The target is a small secreted protein from Dikarya, possibly shown as a single domain: MRFSVTSAIAIIAGLTASGSAFVIDTFSGTNCDVVVQTGVNIWDNTCATWPEGFRSFKITVWGGSHQYAYFFAPDNCGSLPGAIGQGYVDSTTNNFRLGDCYHFNGASANAIASYAG

The starting binder is a nanobody, numbered sequentially along its chain: QVQLVESGGRLVQTGGSLRLSCAASGDINDRYVVGWFRQAPGKEREFVAAINLGGGTKYYADSVAGRFTISRDNAKNTVALQMNSLKPEDTAIYYCAAWPSSKSPSEVDYWGQGTQVTVSS

A model of the two together, with the target as the first chain:
Amino acid sequence: MRFSVTSAIAIIAGLTASGSAFVIDTFSGTNCDVVVQTGVNIWDNTCATWPEGFRSFKITVWGGSHQYAYFFAPDNCGSLPGAIGQGYVDSTTNNFRLGDCYHFNGASANAIASYAG
Amino acid sequence: QVQLVESGGRLVQTGGSLRLSCAASGDINDRYVVGWFRQAPGKEREFVAAINLGGGTKYYADSVAGRFTISRDNAKNTVALQMNSLKPEDTAIYYCAAWPSSKSPSEVDYWGQGTQVTVSS
């Protein structure tokens, strides 16, 4: 007699195959009022850039435990100490709340890098 | 159905520049990311750069950031990779790839056949 205990394992495998990115919506105003792009995956160990930049953002899906993001004014992820914003993008550190609007006090970000812990 | 055709691979000297092109045809749309991977002999295929066709977000691996630039020509439905300051380590077969923007670069739907780039010392 067979027992069905495999449903959760298949779901877990699918989640790991999608990558460990966090998801962000970006806006050209400071109040998340004019969309630049929504649903953008920020992949681990990559430099994501925006041609026109963004001045506010919302996090819509958490990254993994201790995933940390840096936001840069130039359109490159040069020196990490030169970031204009940074913080944990995971559910446990309370740096951000999902769906809340954040901004850089009028500055524009043109790149994001993200790293695990 | 999407077809991806790469062109522009050739032999160049260290410090030189090269522009690769990927012509996309078929049902490619704004929900896709189009990008480049490369594979050197004896190494795993690695992500290089990508552009989200919907919003124009560009992505670069750390190893090429600042040297390579990805761009899109909407009139011709092509994606280009401008490669500057080339190093021998950039020698590889370069593949164009496409996948949905809701997925990661580990979940590529379509591959081109590849174009050889060789950087001589």

All structures and binding outcomes here are computed predictions, not measurements.

## Trial 1: Positions 55 and 107

The first variant is p.Gly55Asn/p.Glu107Asp. Gly55, in the binder's CDR2, grazes the target's Gln37, while Glu107 in CDR3 has no lasting contact. Predicted affinity trails that of the starting design, which remains the baseline. The variant has no reliable binding geometry. Glycine may allow a turn that other residues strain, but either mutation could be responsible.

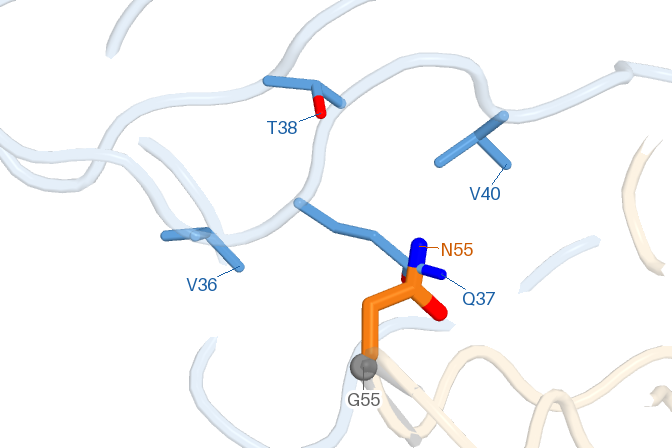
Mutation p.Gly55Asn overlaid on the earlier pose near target Gln37, with the old side chain gray, the new one orange and target residues blue. Only one of the repeated predictions is pictured each time, with dashes for its possible hydrogen bonds; a bond that most other predictions lack is treated as absent in the text.

## Trial 2: Positions 59 and 104

In p.Tyr59Phe/p.Ser104Asp, CDR2's Tyr59 hydrogen-bonds to the backbone of target Asn41 and rests against Trp43 and Ala48. CDR3's Ser104 skims target Ser18 and Trp43. Following these mutations, the modelled complex is far less stable, and the baseline stays. The binder's placement becomes uncertain, perhaps through the lost hydroxyl or a new charge near Trp43.

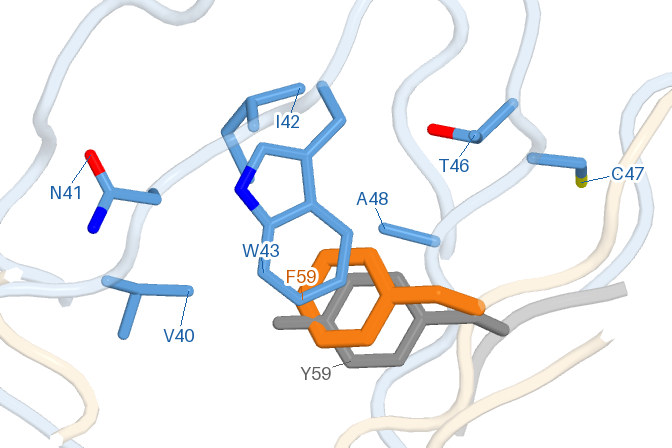
Mutation p.Tyr59Phe near target Asn41, Trp43 and Ala48.

## Trial 3: Positions 59 and 101

Next, p.Tyr59His/p.Ser101Ala changes the same tyrosine and a CDR3 serine whose backbone hydrogen-bonds to target Asn41. The pair hardly moves predicted binding, and the baseline is kept. Both bonds to Asn41 disappear, but His59 still lies against Trp43 and Ala48. The binder's Asp62 gains a backbone bond to target Asn45, and its Asn52 settles against Gln37. These gains may compensate, suggesting that the tyrosine's bond is not indispensable.

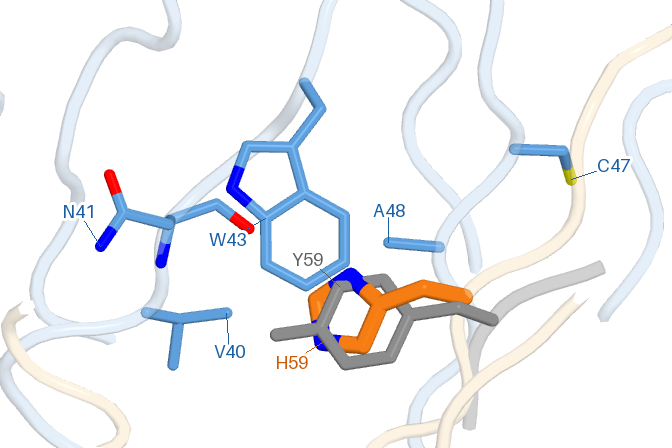
Mutation p.Tyr59His near target Asn41, Trp43 and Ala48.

## Trial 4: Positions 55 and 57

Both mutations in p.Gly55Asp/p.Thr57Ser fall in CDR2. Gly55 brushes target Gln37, while Thr57 hydrogen-bonds to it and leans on Trp50. Predicted affinity falls far below the baseline's, so neither is kept. No dependable pose emerges. Serine lacks a methyl group that may cover Trp50, and replacing Gly55 may again strain the loop.

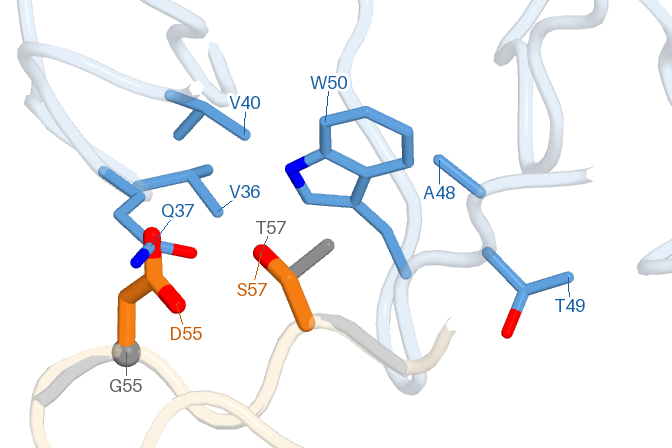
Mutations p.Gly55Asp/p.Thr57Ser overlaid on the earlier pose near target Gln37 and Trp50.

## Trial 5: Positions 57 and 101

With p.Thr57Ile/p.Ser101Lys, the residues replaced are the threonine beside target Gln37 and Trp50 and the serine bonded to Asn41. The modelled complex is more stable, and this variant becomes the baseline. Ile57 gives up the hydrogen bond but nestles against Gln37, Val40 and Trp50. Lys101 loses the backbone bond and only skims the target from Gln37 to Asn41. Better coverage of a largely nonpolar patch is a plausible explanation, although the two mutations are not separated.

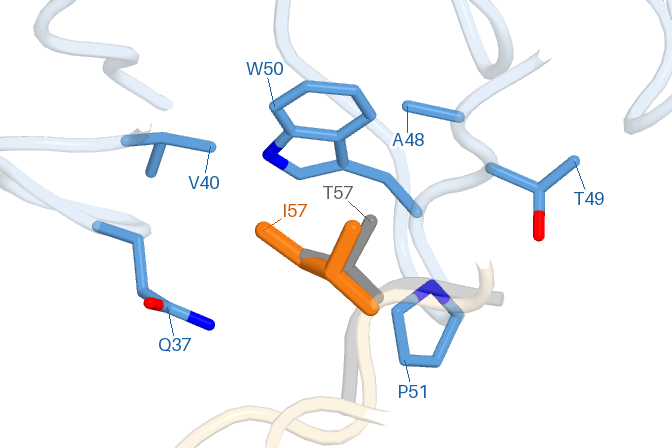
Mutation p.Thr57Ile near target Gln37, Val40 and Trp50.

## Trial 6: Positions 52 and 56

In CDR2, p.Asn52Asp/p.Gly56Arg replaces an asparagine that hydrogen-bonds to target Gln37 and a glycine that grazes Gln37, Thr49 and Pro51. The pair improves predicted binding and joins the baseline. Asp52 keeps the bond, Arg56 adds a light touch on Trp50, and the binder's Lys101 gains a backbone bond to Asn41. A carboxylate may accept glutamine's hydrogen bond more strongly, but these modest changes leave the cause open.

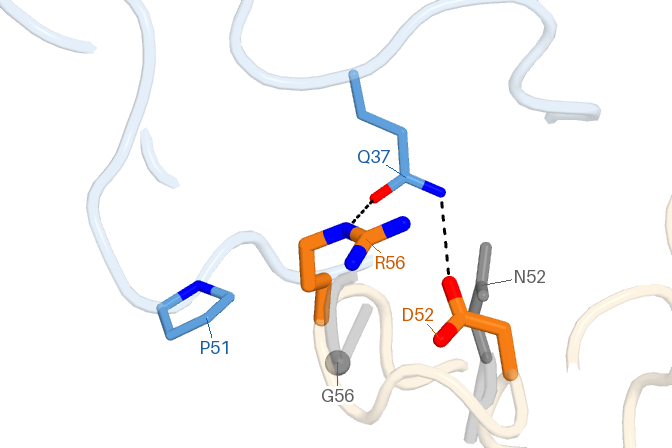
Mutations p.Asn52Asp/p.Gly56Arg near target Gln37 and Pro51.

## Trial 7: Positions 101 and 102

The variant p.Lys101Ser/p.Ser102Thr alters two CDR3 residues whose backbones hydrogen-bond to target Asn41. Its predicted affinity trails that of the baseline, which stands. Ser101 keeps its bond, whereas Thr102 retains only faint contact. Threonine's branch may disturb the loop, or the lysine may contribute more than its contacts show.

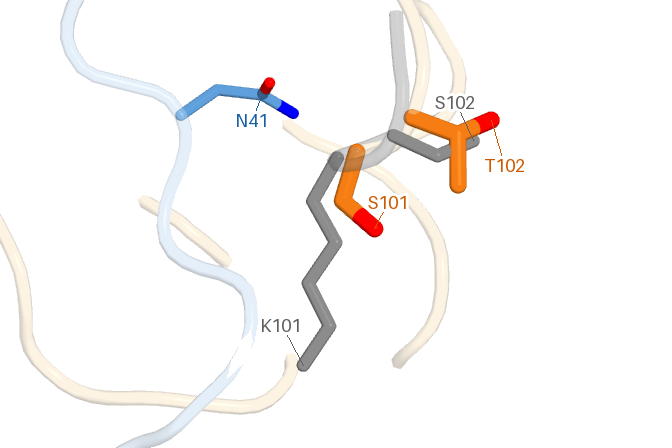
Mutations p.Lys101Ser/p.Ser102Thr near target Asn41.

## Trial 8: Positions 59 and 104

In p.Tyr59Phe/p.Ser104Phe, the tyrosine contacting target Asn41, Trp43 and Ala48 changes alongside the serine skimming Trp43. The complex is predicted to be much less stable, and the baseline holds. The pose is unresolved. Given histidine's tolerance, position 59 may prefer a ring with a polar group, but both phenylalanine variants also replace Ser104, which could equally be the problem.

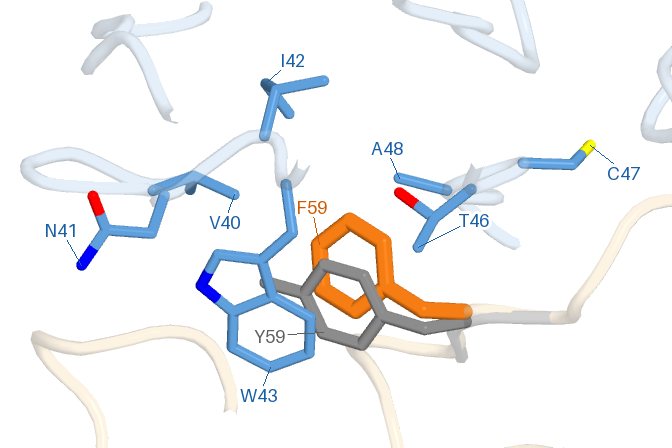
Mutation p.Tyr59Phe overlaid on the earlier pose near target Asn41, Trp43 and Ala48.

## Trial 9: Positions 56 and 59

Here p.Arg56Gly/p.Tyr59Asn removes the arginine's light contacts around target Pro51 and the tyrosine ring beside Trp43 and Ala48. This severely impairs predicted binding and is dropped. The binder finds no convincing position. Since earlier designs dock with Gly56, suspicion falls on Asn59, which is polar but offers no ring.

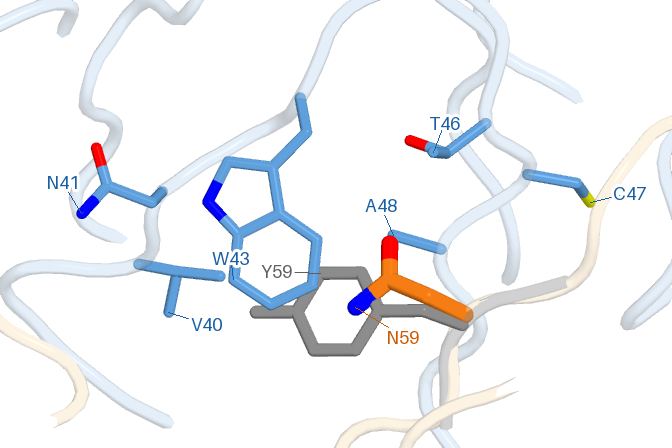
Mutation p.Tyr59Asn overlaid on the earlier pose near target Asn41, Trp43 and Ala48.

## Trial 10: Positions 58 and 102

The mutations p.Lys58Pro/p.Ser102Leu affect two backbone contacts: CDR2's Lys58 pairs with target Thr49, and Ser102 bonds to Asn41. Expected affinity is far below the baseline's, and both are discarded. No trustworthy pose remains. Proline lacks an amide hydrogen and restricts the backbone, so it probably disrupts pairing with the target's strand, though leucine may also contribute.

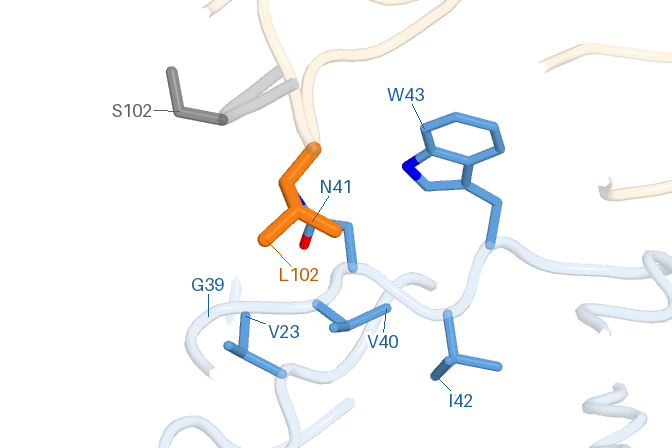
Mutation p.Ser102Leu overlaid on the earlier pose near target Gly39, Val40 and Asn41.

## Trial 11: Positions 33 and 57

In p.Val33Thr/p.Ile57Thr, CDR1's Val33 rests on target Trp43, and Ile57 covers Gln37, Val40 and Trp50. Following the change, the modelled complex is far less stable, leaving the baseline in place. Thr33 hardly reaches Trp43. Thr57 hydrogen-bonds to Gln37 and Trp50 and still leans on the latter, but loses Val40, while the binder's Ser106 picks up target Ser18. The new polar bonds apparently cannot repay the lost nonpolar contact.

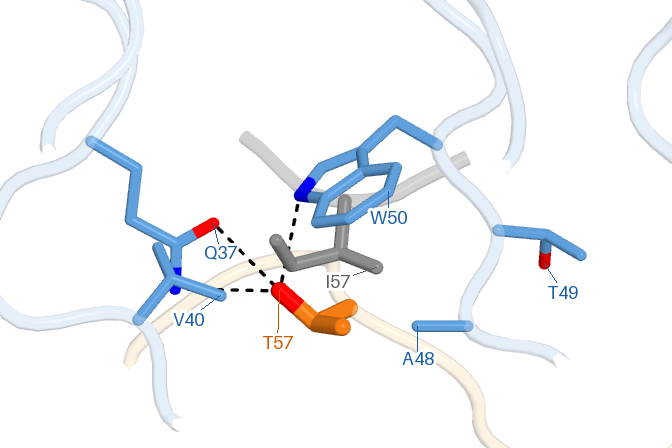
Mutation p.Ile57Thr near target Gln37, Val40 and Trp50.

## Trial 12: Positions 50 and 103

Next comes p.Ala50Asn/p.Lys103Leu. CDR2's Ala50 grazes target Trp43, and the backbone of CDR3's Lys103 bonds to Asn41 and Trp43. Predicted binding suffers badly, so the baseline is unchanged. The docking is too uncertain to give contacts. Asparagine may crowd the tryptophan, or leucine may reshape CDR3.

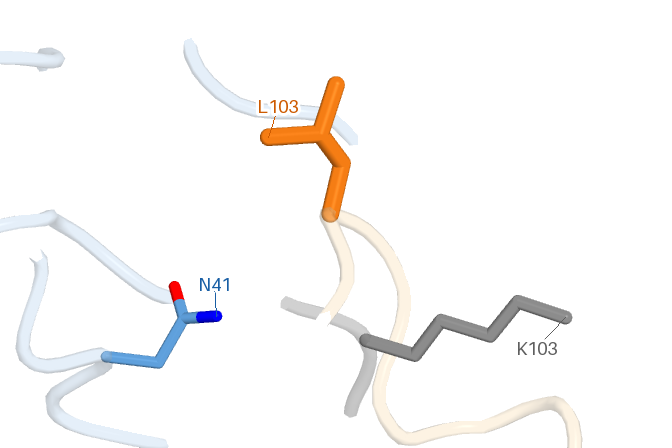
Mutation p.Lys103Leu overlaid on the earlier pose near target Asn41.

## Trial 13: Positions 57 and 105

The pair p.Ile57Gln/p.Pro105Arg replaces the isoleucine against target Gln37, Val40 and Trp50 and a CDR3 proline against Trp43. Computed affinity lags far behind the baseline's, and the variant is set aside. Its pose is unreliable. Both mutations put long, polar side chains where compact nonpolar ones meet a tryptophan, which likely weakens the fit.

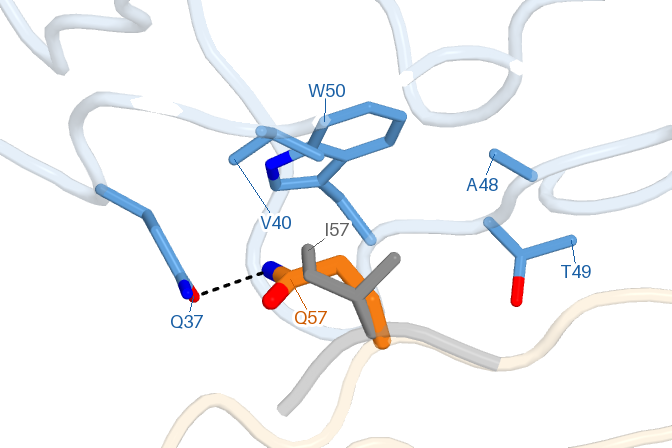
Mutation p.Ile57Gln near target Gln37, Val40 and Trp50.

## Trial 14: Positions 59 and 102

In p.Tyr59Pro/p.Ser102His, both original residues hydrogen-bond to target Asn41, and the tyrosine also meets Trp43 and Ala48. The modelled complex is much less stable, and the baseline remains. No clear binding mode appears. Proline removes the aromatic ring and may distort the strand-pairing segment, while histidine's share is unknown.

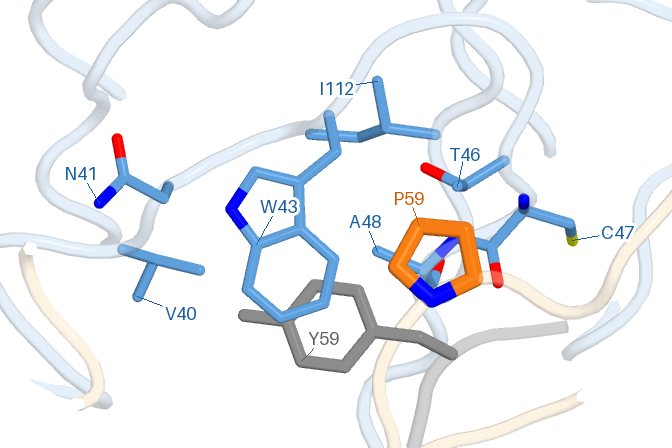
Mutation p.Tyr59Pro overlaid on the earlier pose near target Asn41, Trp43 and Ala48.

## Trial 15: Positions 57 and 102

With p.Ile57Tyr/p.Ser102Gln, larger residues replace the isoleucine beside target Val40 and Trp50 and the serine bonded to Asn41. They sharply impair predicted binding and are not retained. The binder cannot be placed with confidence. Tyrosine may be too bulky for the patch, although glutamine could also disturb CDR3.

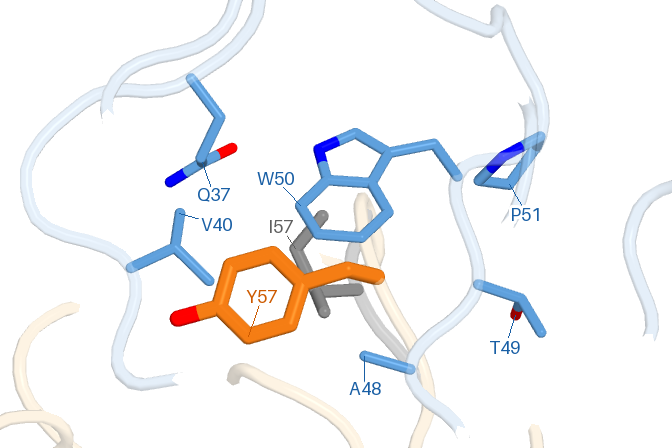
Mutation p.Ile57Tyr near target Gln37, Val40 and Trp50.

## Trial 16: Positions 33 and 57

The variant p.Val33Pro/p.Ile57Val changes the valine on target Trp43 and trims the isoleucine on Gln37, Val40 and Trp50. Its predicted affinity is far lower, so the baseline stands. Its geometry is in doubt. Valine preserves isoleucine's chemistry, making a proline-induced distortion beside Trp43 the likelier cause.

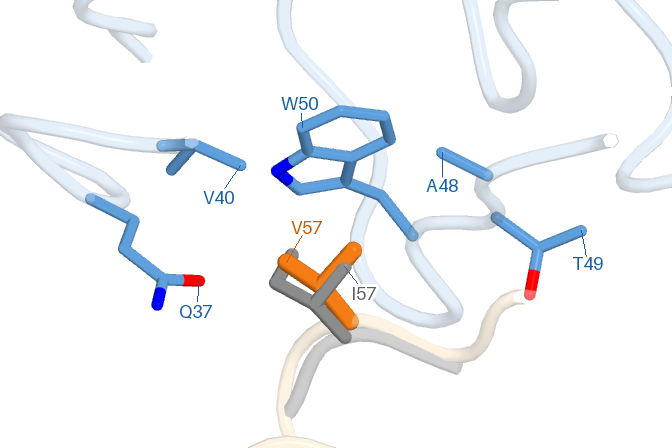
Mutation p.Ile57Val near target Gln37, Val40 and Trp50.

## Trial 17: Positions 57 and 102

In p.Ile57Val/p.Ser102Asp, the same trim beside target Val40 and Trp50 accompanies a change to the serine bonded to Asn41. The modelled complex is more stable, giving a new baseline. Val57 keeps all of isoleucine's partners, Asp102 only brushes Asn41, and the binder's Tyr59 gains contact with target Thr46. A smaller residue at 57 may let CDR2 seat more closely, though aspartate could also help. Valine's tolerance here points to Pro33 as the previous trial's problem.

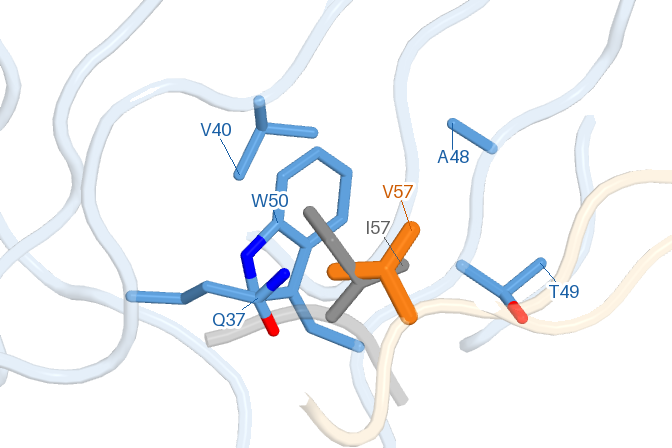
Mutation p.Ile57Val near target Gln37, Val40 and Trp50.

## Trial 18: Positions 57 and 106

Now p.Val57Ile/p.Ser106Tyr enlarges the valine on target Gln37, Val40 and Trp50, along with a CDR3 serine that has no steady contact. Predicted binding is greatly impaired, and the baseline is retained. Ile57 keeps the same partners and Tyr106 reaches target Gly19, but the pose shifts and the binder's Arg56 loses a backbone bond to Gln37. As isoleucine is accommodated in earlier baselines, the bulky tyrosine may be displacing the binder.

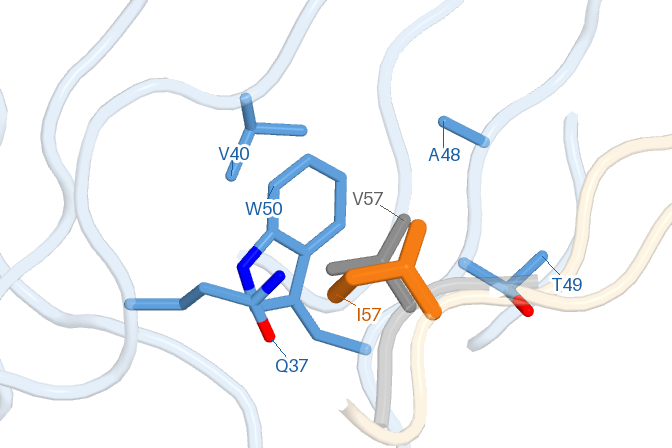
Mutation p.Val57Ile near target Gln37, Val40 and Trp50.

## Trial 19: Positions 102 and 105

In p.Asp102His/p.Pro105Ile, the aspartate grazes target Asn41 and the proline rests on Trp43. Predicted affinity falls far short of the baseline's, and neither mutation is adopted. His102 meets Gly39 and bonds to Asn41 through its backbone, and Ile105 still touches Trp43. However, the binder's Phe47 loses Trp43 and its Tyr59 loses Thr46, suggesting that local gains come at the expense of the wider fit.

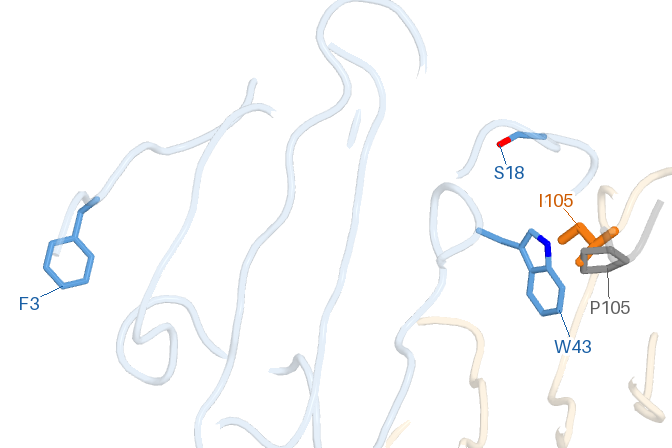
Mutation p.Pro105Ile near target Phe3, Ser18 and Trp43.

## The resulting design

The best design comes from trial 17 and carries p.Asn52Asp/p.Gly56Arg/p.Thr57Val/p.Ser101Lys/p.Ser102Asp. It has a confidently modelled interface and is predicted to bind far better than the start.

Its sequence is: QVQLVESGGRLVQTGGSLRLSCAASGDINDRYVVGWFRQAPGKEREFVAAIDLGGRVKYYADSVAGRFTISRDNAKNTVALQMNSLKPEDTAIYYCAAWPKDKSPSEVDYWGQGTQVTVSS

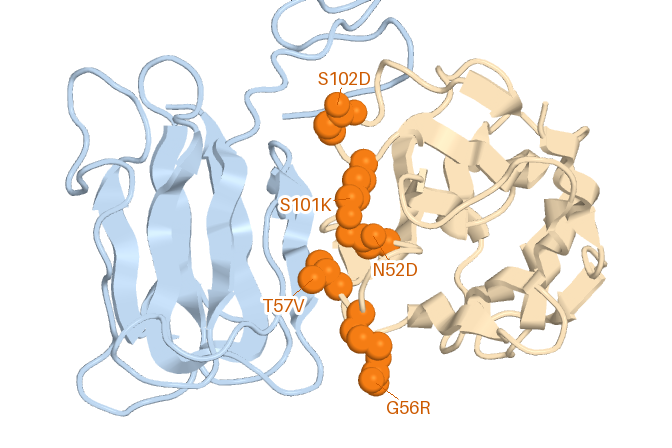
The final complex, with the target pale blue, the binder pale orange and side chains that differ from the start as orange spheres.

## What the target wants

The predictions favor a binder that surrounds target Trp43 with nonpolar and aromatic side chains, here Val33, Phe47, Tyr59, Trp99 and Pro105. Position 59 does best with tyrosine, and histidine appears tolerable. The patch formed by target Gln37, Val40 and Trp50 favors a compact, branched, nonpolar residue at binder position 57, either valine or isoleucine.

Backbone bonds align the interface: binder Lys58 and Tyr60 pair with target Thr49 and Cys47, while Lys101 and Lys103 hold Asn41 and Trp43. Charged side chains suit the surrounding polar sites. In the final model, binder Asp52 bonds to target Gln37, Asp62 bonds to Tyr115, and Arg56 lies against Pro51 and forms a salt bridge with Glu52.

The predictions disfavor proline at binder positions 33, 58 and 59, polar or bulky residues at 57, extra bulk at 106, and replacement of Gly55, Ser104 or Pro105. Because every mutation comes paired with another, these warnings are inferences. Overall, preserving the fit around the target's tryptophans appears to matter more than adding hydrogen bonds.